A surface that mixes tyrosine rings with acidic and basic side chains poses a double problem: a binder must cover the rings without stranding the charges away from water. Such a site, on an Rrf2 family transcriptional regulator from Candidatus Nealsonbacteria, was the target of a nanobody. All structures and binding changes described here were computed from modelled interfaces, not measured.

Target sequence: MRISKKTQYGLRAMIHIAKNGKKSLKEIAKAENISVDFLEKILKDLQSNGLLVSKKGSSGGYSLARKPEKIYAGEIVETLEGIVPVECEGCQMARICSSKNIWDDVKDSLQETLYSKTLKDLIK

Starting nanobody, numbered sequentially along its chain: EVQLVESGGGLVQAGGSLRLSCAASGSISSIVVTGWYRQAPGKQRVVVASIFAGGFTLYSNSVKGRFTISRDNAKNTVYLQMNSLKPEDTAVYYCWLLDRGSDDYWGQGTQVTVSS

The first trial made G54->N in the binder's CDR2 loop, where glycine had no lasting contact with the target. Predicted binding was essentially unchanged, and the starting design remained the running best. The asparagine hydrogen-bonded to target E78 and Y115, while binder R100 lost contact with target G50. The new bonds may only have repaid the cost of displacing water.

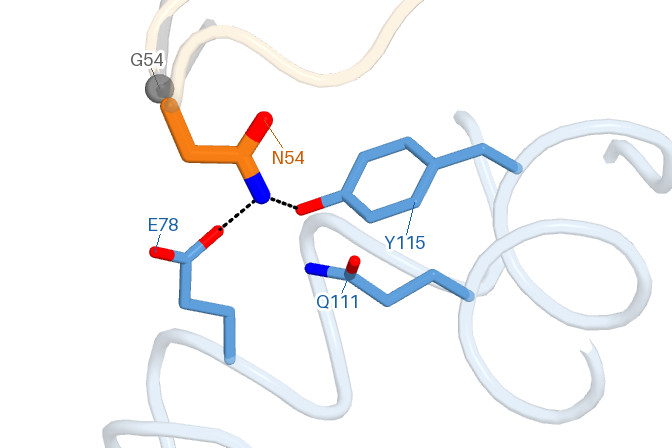
G54->N beside target E78, Q111 and Y115, with the old residue in gray, the new in orange and the target's in blue. Each close-up shows one of several predicted models, with close polar atoms joined by dashes; a bond that most other predictions lack is treated as absent in the text.

Next came S102->G in CDR3, replacing a serine that rested against target R66. The substitution was predicted to boost binding and was carried forward. Backbone hydrogen bonds now joined G102 to target K70 and binder R100 to target R66, although R100 again left target G50. Glycine's flexibility probably let the main chain settle against this target loop.

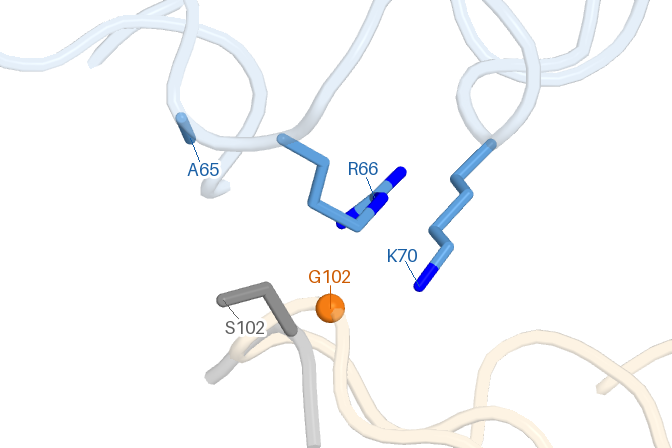
S102->G with target A65, R66 and K70.

The third trial combined L58->T, R100->T and G102->F. The leucine had touched target E112, Y115 and S116, the arginine had hydrogen-bonded to target N49 and R66, and the glycine to target K70. Predicted binding diminished sharply. The variant could not be placed reliably, so its contacts were unknown, though phenylalanine may have disfavored the backbone shape that glycine allowed.

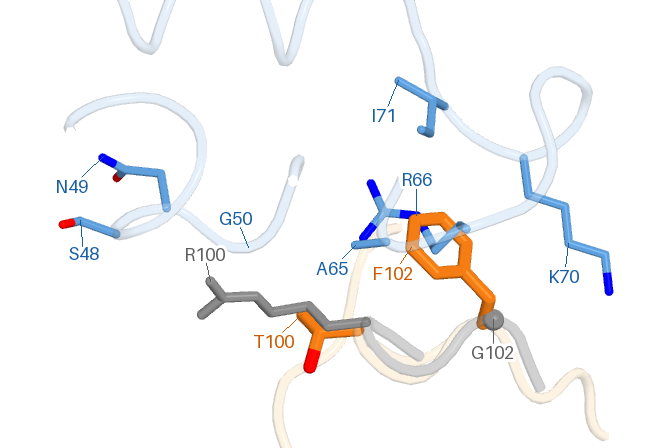
G102->F and R100->T overlaid on the earlier pose, near target N49, R66 and K70.

In the fourth trial, G54->N returned alongside T57->R and G101->A. Of the old residues, only G101 had even grazed the target, at A65 and R66. Together they were predicted to boost binding, and this variant became the running best. N54 again hydrogen-bonded to target E78 and Y115, R57 made no steady contact, and A101 kept the same light touch. Since N54 had made no difference in the starting design, the contacts did not reveal which substitution mattered.

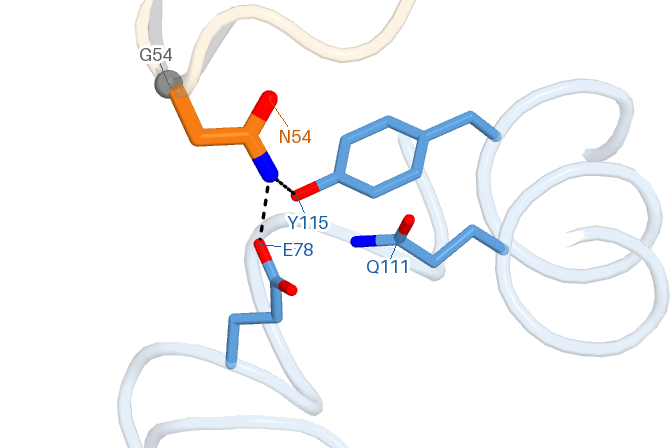
G54->N with target E78, Q111 and Y115.

The fifth trial introduced N54->L, R100->N and G102->E, replacing the hydrogen-bond partners of target E78 and Y115, N49 and R66, and K70, respectively. The set was predicted to diminish binding greatly, and no dependable pose emerged. Leucine's inability to form side-chain hydrogen bonds and the loss of a flexible glycine were both plausible contributors.

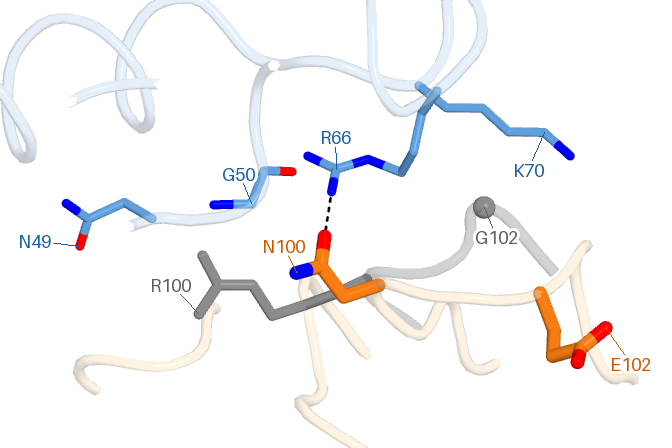
R100->N and G102->E near target N49, G50, R66 and K70.

L58->R then replaced a leucine lying against target E112 and S116. Modelled binding held level, and the leucine was retained. Arginine kept both contacts, reached target Y115 and formed a salt bridge with E112, but binder K64 lost its own bridge to that glutamate. One ion pair had apparently been traded for another.

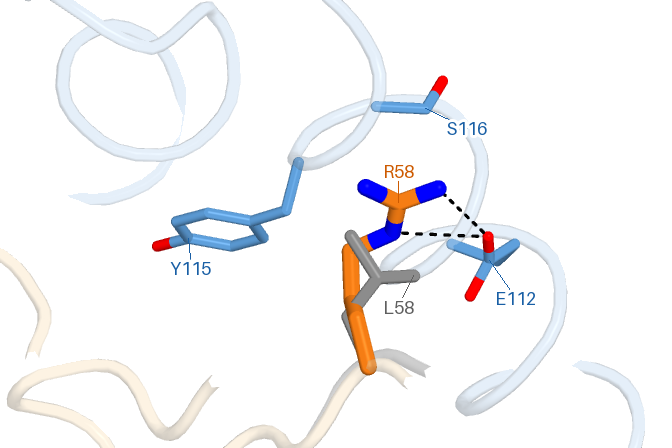
L58->R with target E112, Y115 and S116.

The seventh trial brought together S29->A, I31->V and R57->K, all at positions without steady target contact. They were predicted to leave binding much as it was and were not kept. The new residues did not engage the target either, which probably explained why these mild changes were tolerated.

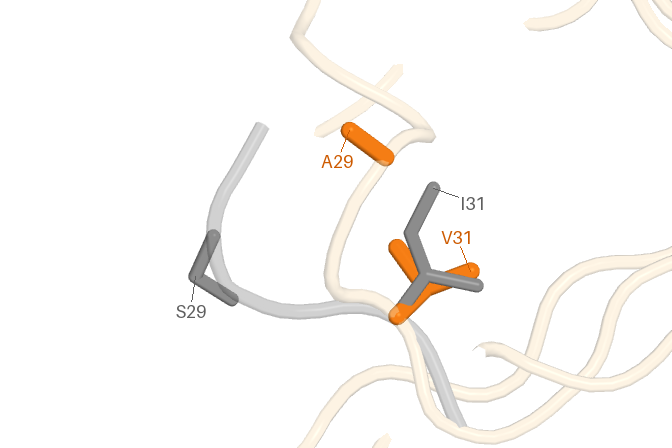
S29->A and I31->V, with the old binder overlaid on the new pose and no target residue close enough to draw.

The eighth trial made F56->L, R100->K and G102->N. The phenylalanine had covered target Q111, E112 and Y115, while the other two residues had bonded to target N49, R66 and K70. This combination was predicted to diminish binding. L56 no longer reached target E112, K100 kept the bond to R66 but lost N49, and N102 merely brushed R66 instead of bonding to K70. These losses seemingly outweighed a regained contact between binder L58 and target Y115.

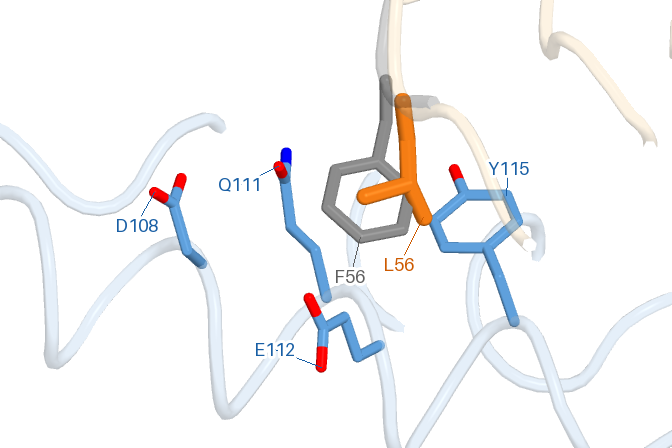
F56->L with target D108, Q111, E112 and Y115.

V33->W, F52->I and R100->T followed. The valine had sat against target Y72, the phenylalanine against Y72 and Y115, and the arginine had bonded to target N49 and R66. Binding was predicted to diminish steeply, with no trustworthy placement of the nanobody. Enlarging one neighbor of Y72 while shrinking another may have spoiled the fit around that ring.

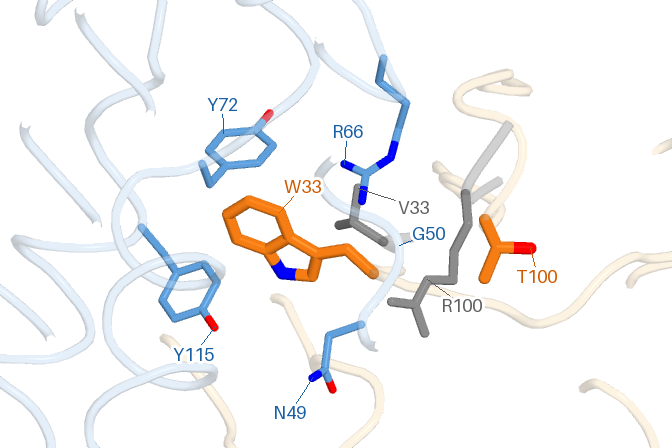
V33->W and R100->T near target N49, R66, Y72 and Y115.

In the tenth trial, F52->L, L58->G and R100->N altered the partners of target Y72 and Y115, E112 and S116, and N49 and R66, respectively. The prediction was for greatly diminished binding. The pose was uncertain, but removing an aromatic ring and an entire leucine side chain would have left less nonpolar surface to bury.

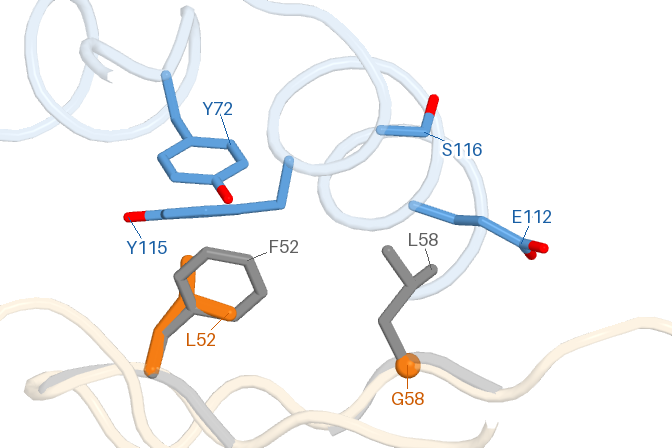
F52->L and L58->G overlaid on the earlier pose, with target Y72, E112, Y115 and S116.

The eleventh trial joined F56->Q, L98->Y and A101->E. Beforehand, F56 had lain on target Q111, E112 and Y115, L98 had met target K70, and A101 had skimmed target A65 and R66. These substitutions were predicted to diminish binding severely, and no credible complex was obtained. A polar replacement for the ring at 56, or crowding in CDR3, could have been responsible.

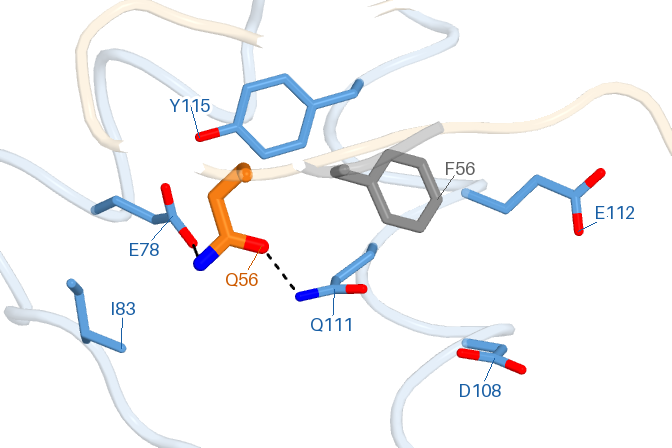
F56->Q among target E78, Q111, E112 and Y115.

F52->V, F56->L and L58->K together changed the CDR2 patch that covered target Y72, Q111, E112, Y115 and S116. Computed binding was heavily diminished. V52 kept Y115 but lost Y72, whereas L56 retained the phenylalanine's partners. K58 exchanged its packing for a hydrogen bond to the target Y115 backbone, and binder K64 lost its salt bridge. Thinner hydrophobic coverage was a likely cause, though no single substitution could be blamed.

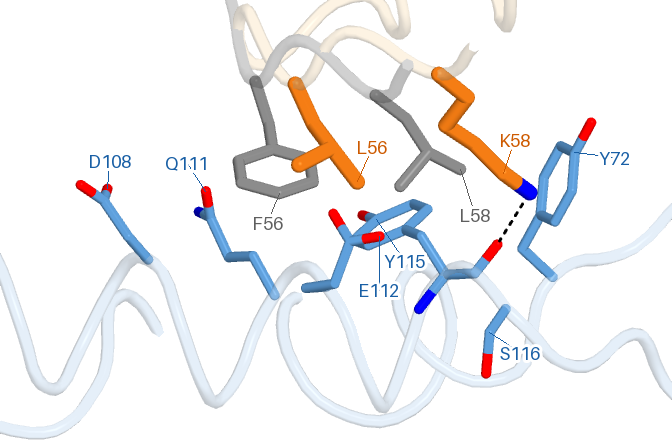
F56->L and L58->K with target Y72, Q111, E112, Y115 and S116.

The thirteenth trial made only V32->R, at a CDR1 valine tucked against target R66 and Y72. On its own, it was predicted to diminish binding drastically. No reliable contacts could be assigned, but a long cationic side chain probably lacked room there and risked repulsion from R66.

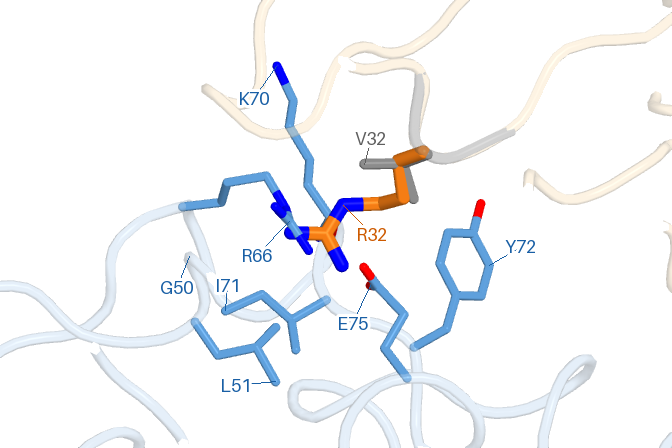
V32->R overlaid on the earlier pose, near target R66, K70, Y72 and E75.

R100->N was then made alone. The arginine had hydrogen-bonded to the backbone of target N49 and, through its own backbone, to target R66, whose positive charge lay close to its own. Predicted binding scarcely moved, and the running best stood. Asparagine kept the bond to R66, and relief of repulsion may have offset the loss of N49. The declines in the fifth and tenth trials therefore probably depended on the accompanying substitutions.

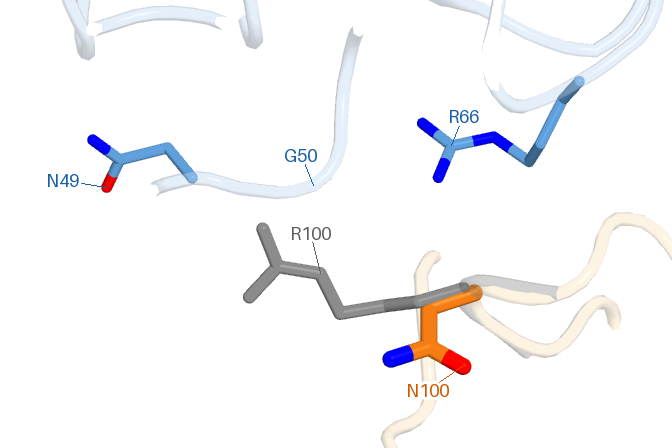
R100->N with target N49, G50 and R66.

The fifteenth trial combined V32->D, F56->L and G102->W, at residues that had respectively contacted target R66 and Y72, the helix bearing Q111, E112 and Y115, and K70. The trio was predicted to diminish binding by a wide margin, leaving the pose unresolved. Burying a carboxylate or replacing glycine with a bulky indole might have been costly, as might shrinking residue 56.

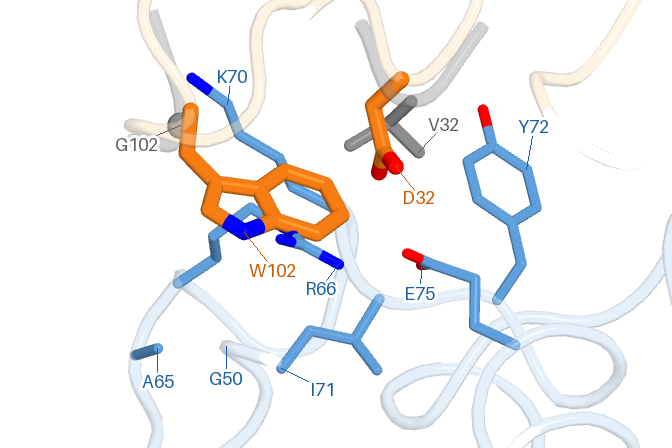
G102->W and V32->D overlaid on the earlier pose, near target R66, K70, Y72 and E75.

T34->V exchanged a CDR1 threonine that had no persistent target contact. No appreciable change in binding was predicted, and the substitution was not adopted. Valine likewise made no steady contact, and its similar shape presumably disturbed little.

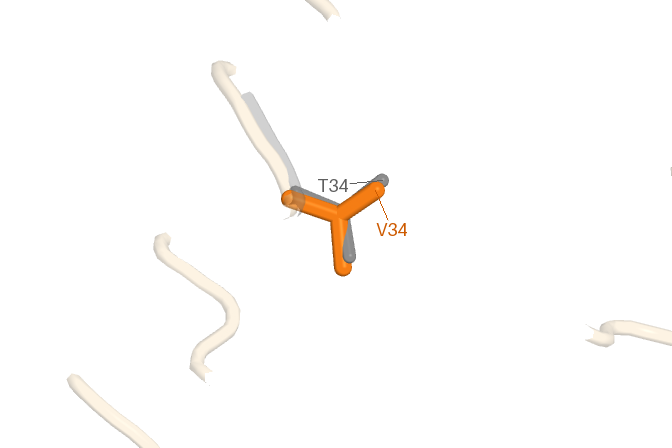
T34->V, with no target residue close enough to draw.

The best design overall came from the fourth trial and carried G54->N, T57->R, G101->A and S102->G. Together these were predicted to boost binding greatly over the start, although the interface was modelled with only moderate confidence.

Final nanobody: EVQLVESGGGLVQAGGSLRLSCAASGSISSIVVTGWYRQAPGKQRVVVASIFANGFRLYSNSVKGRFTISRDNAKNTVYLQMNSLKPEDTAVYYCWLLDRAGDDYWGQGTQVTVSS

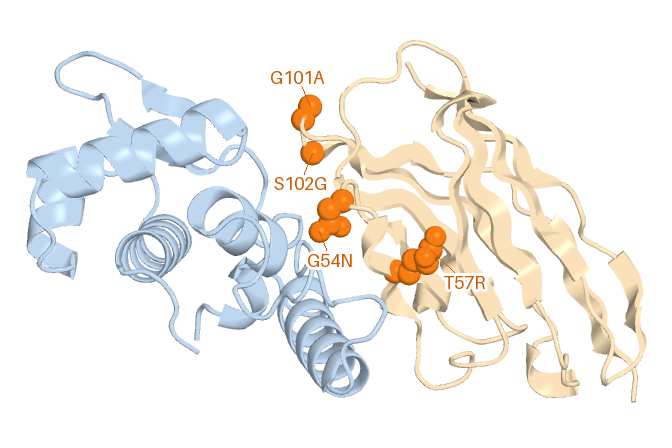
The final complex, with the target in pale blue, the binder in pale orange and side chains that differ from the start as orange spheres.

Taken together, the predictions favored a hydrophobic binder surface around target Y72 and Y115: compact valines at 32 and 33, aromatic rings at 52 and 56, and leucine at 58, where arginine was also tolerated. Around it, binder N54 hydrogen-bonded to target E78 and Y115, binder K64 paired with target E112, and binder L98 and D104 met target K70 through packing and a salt bridge. In CDR3 they favored backbone hydrogen bonding, with glycine at 102 and either arginine or asparagine at 100. They argued against arginine at 32 and, less decisively because those substitutions came in groups, against shrinking the CDR2 aromatics or placing larger side chains at 102.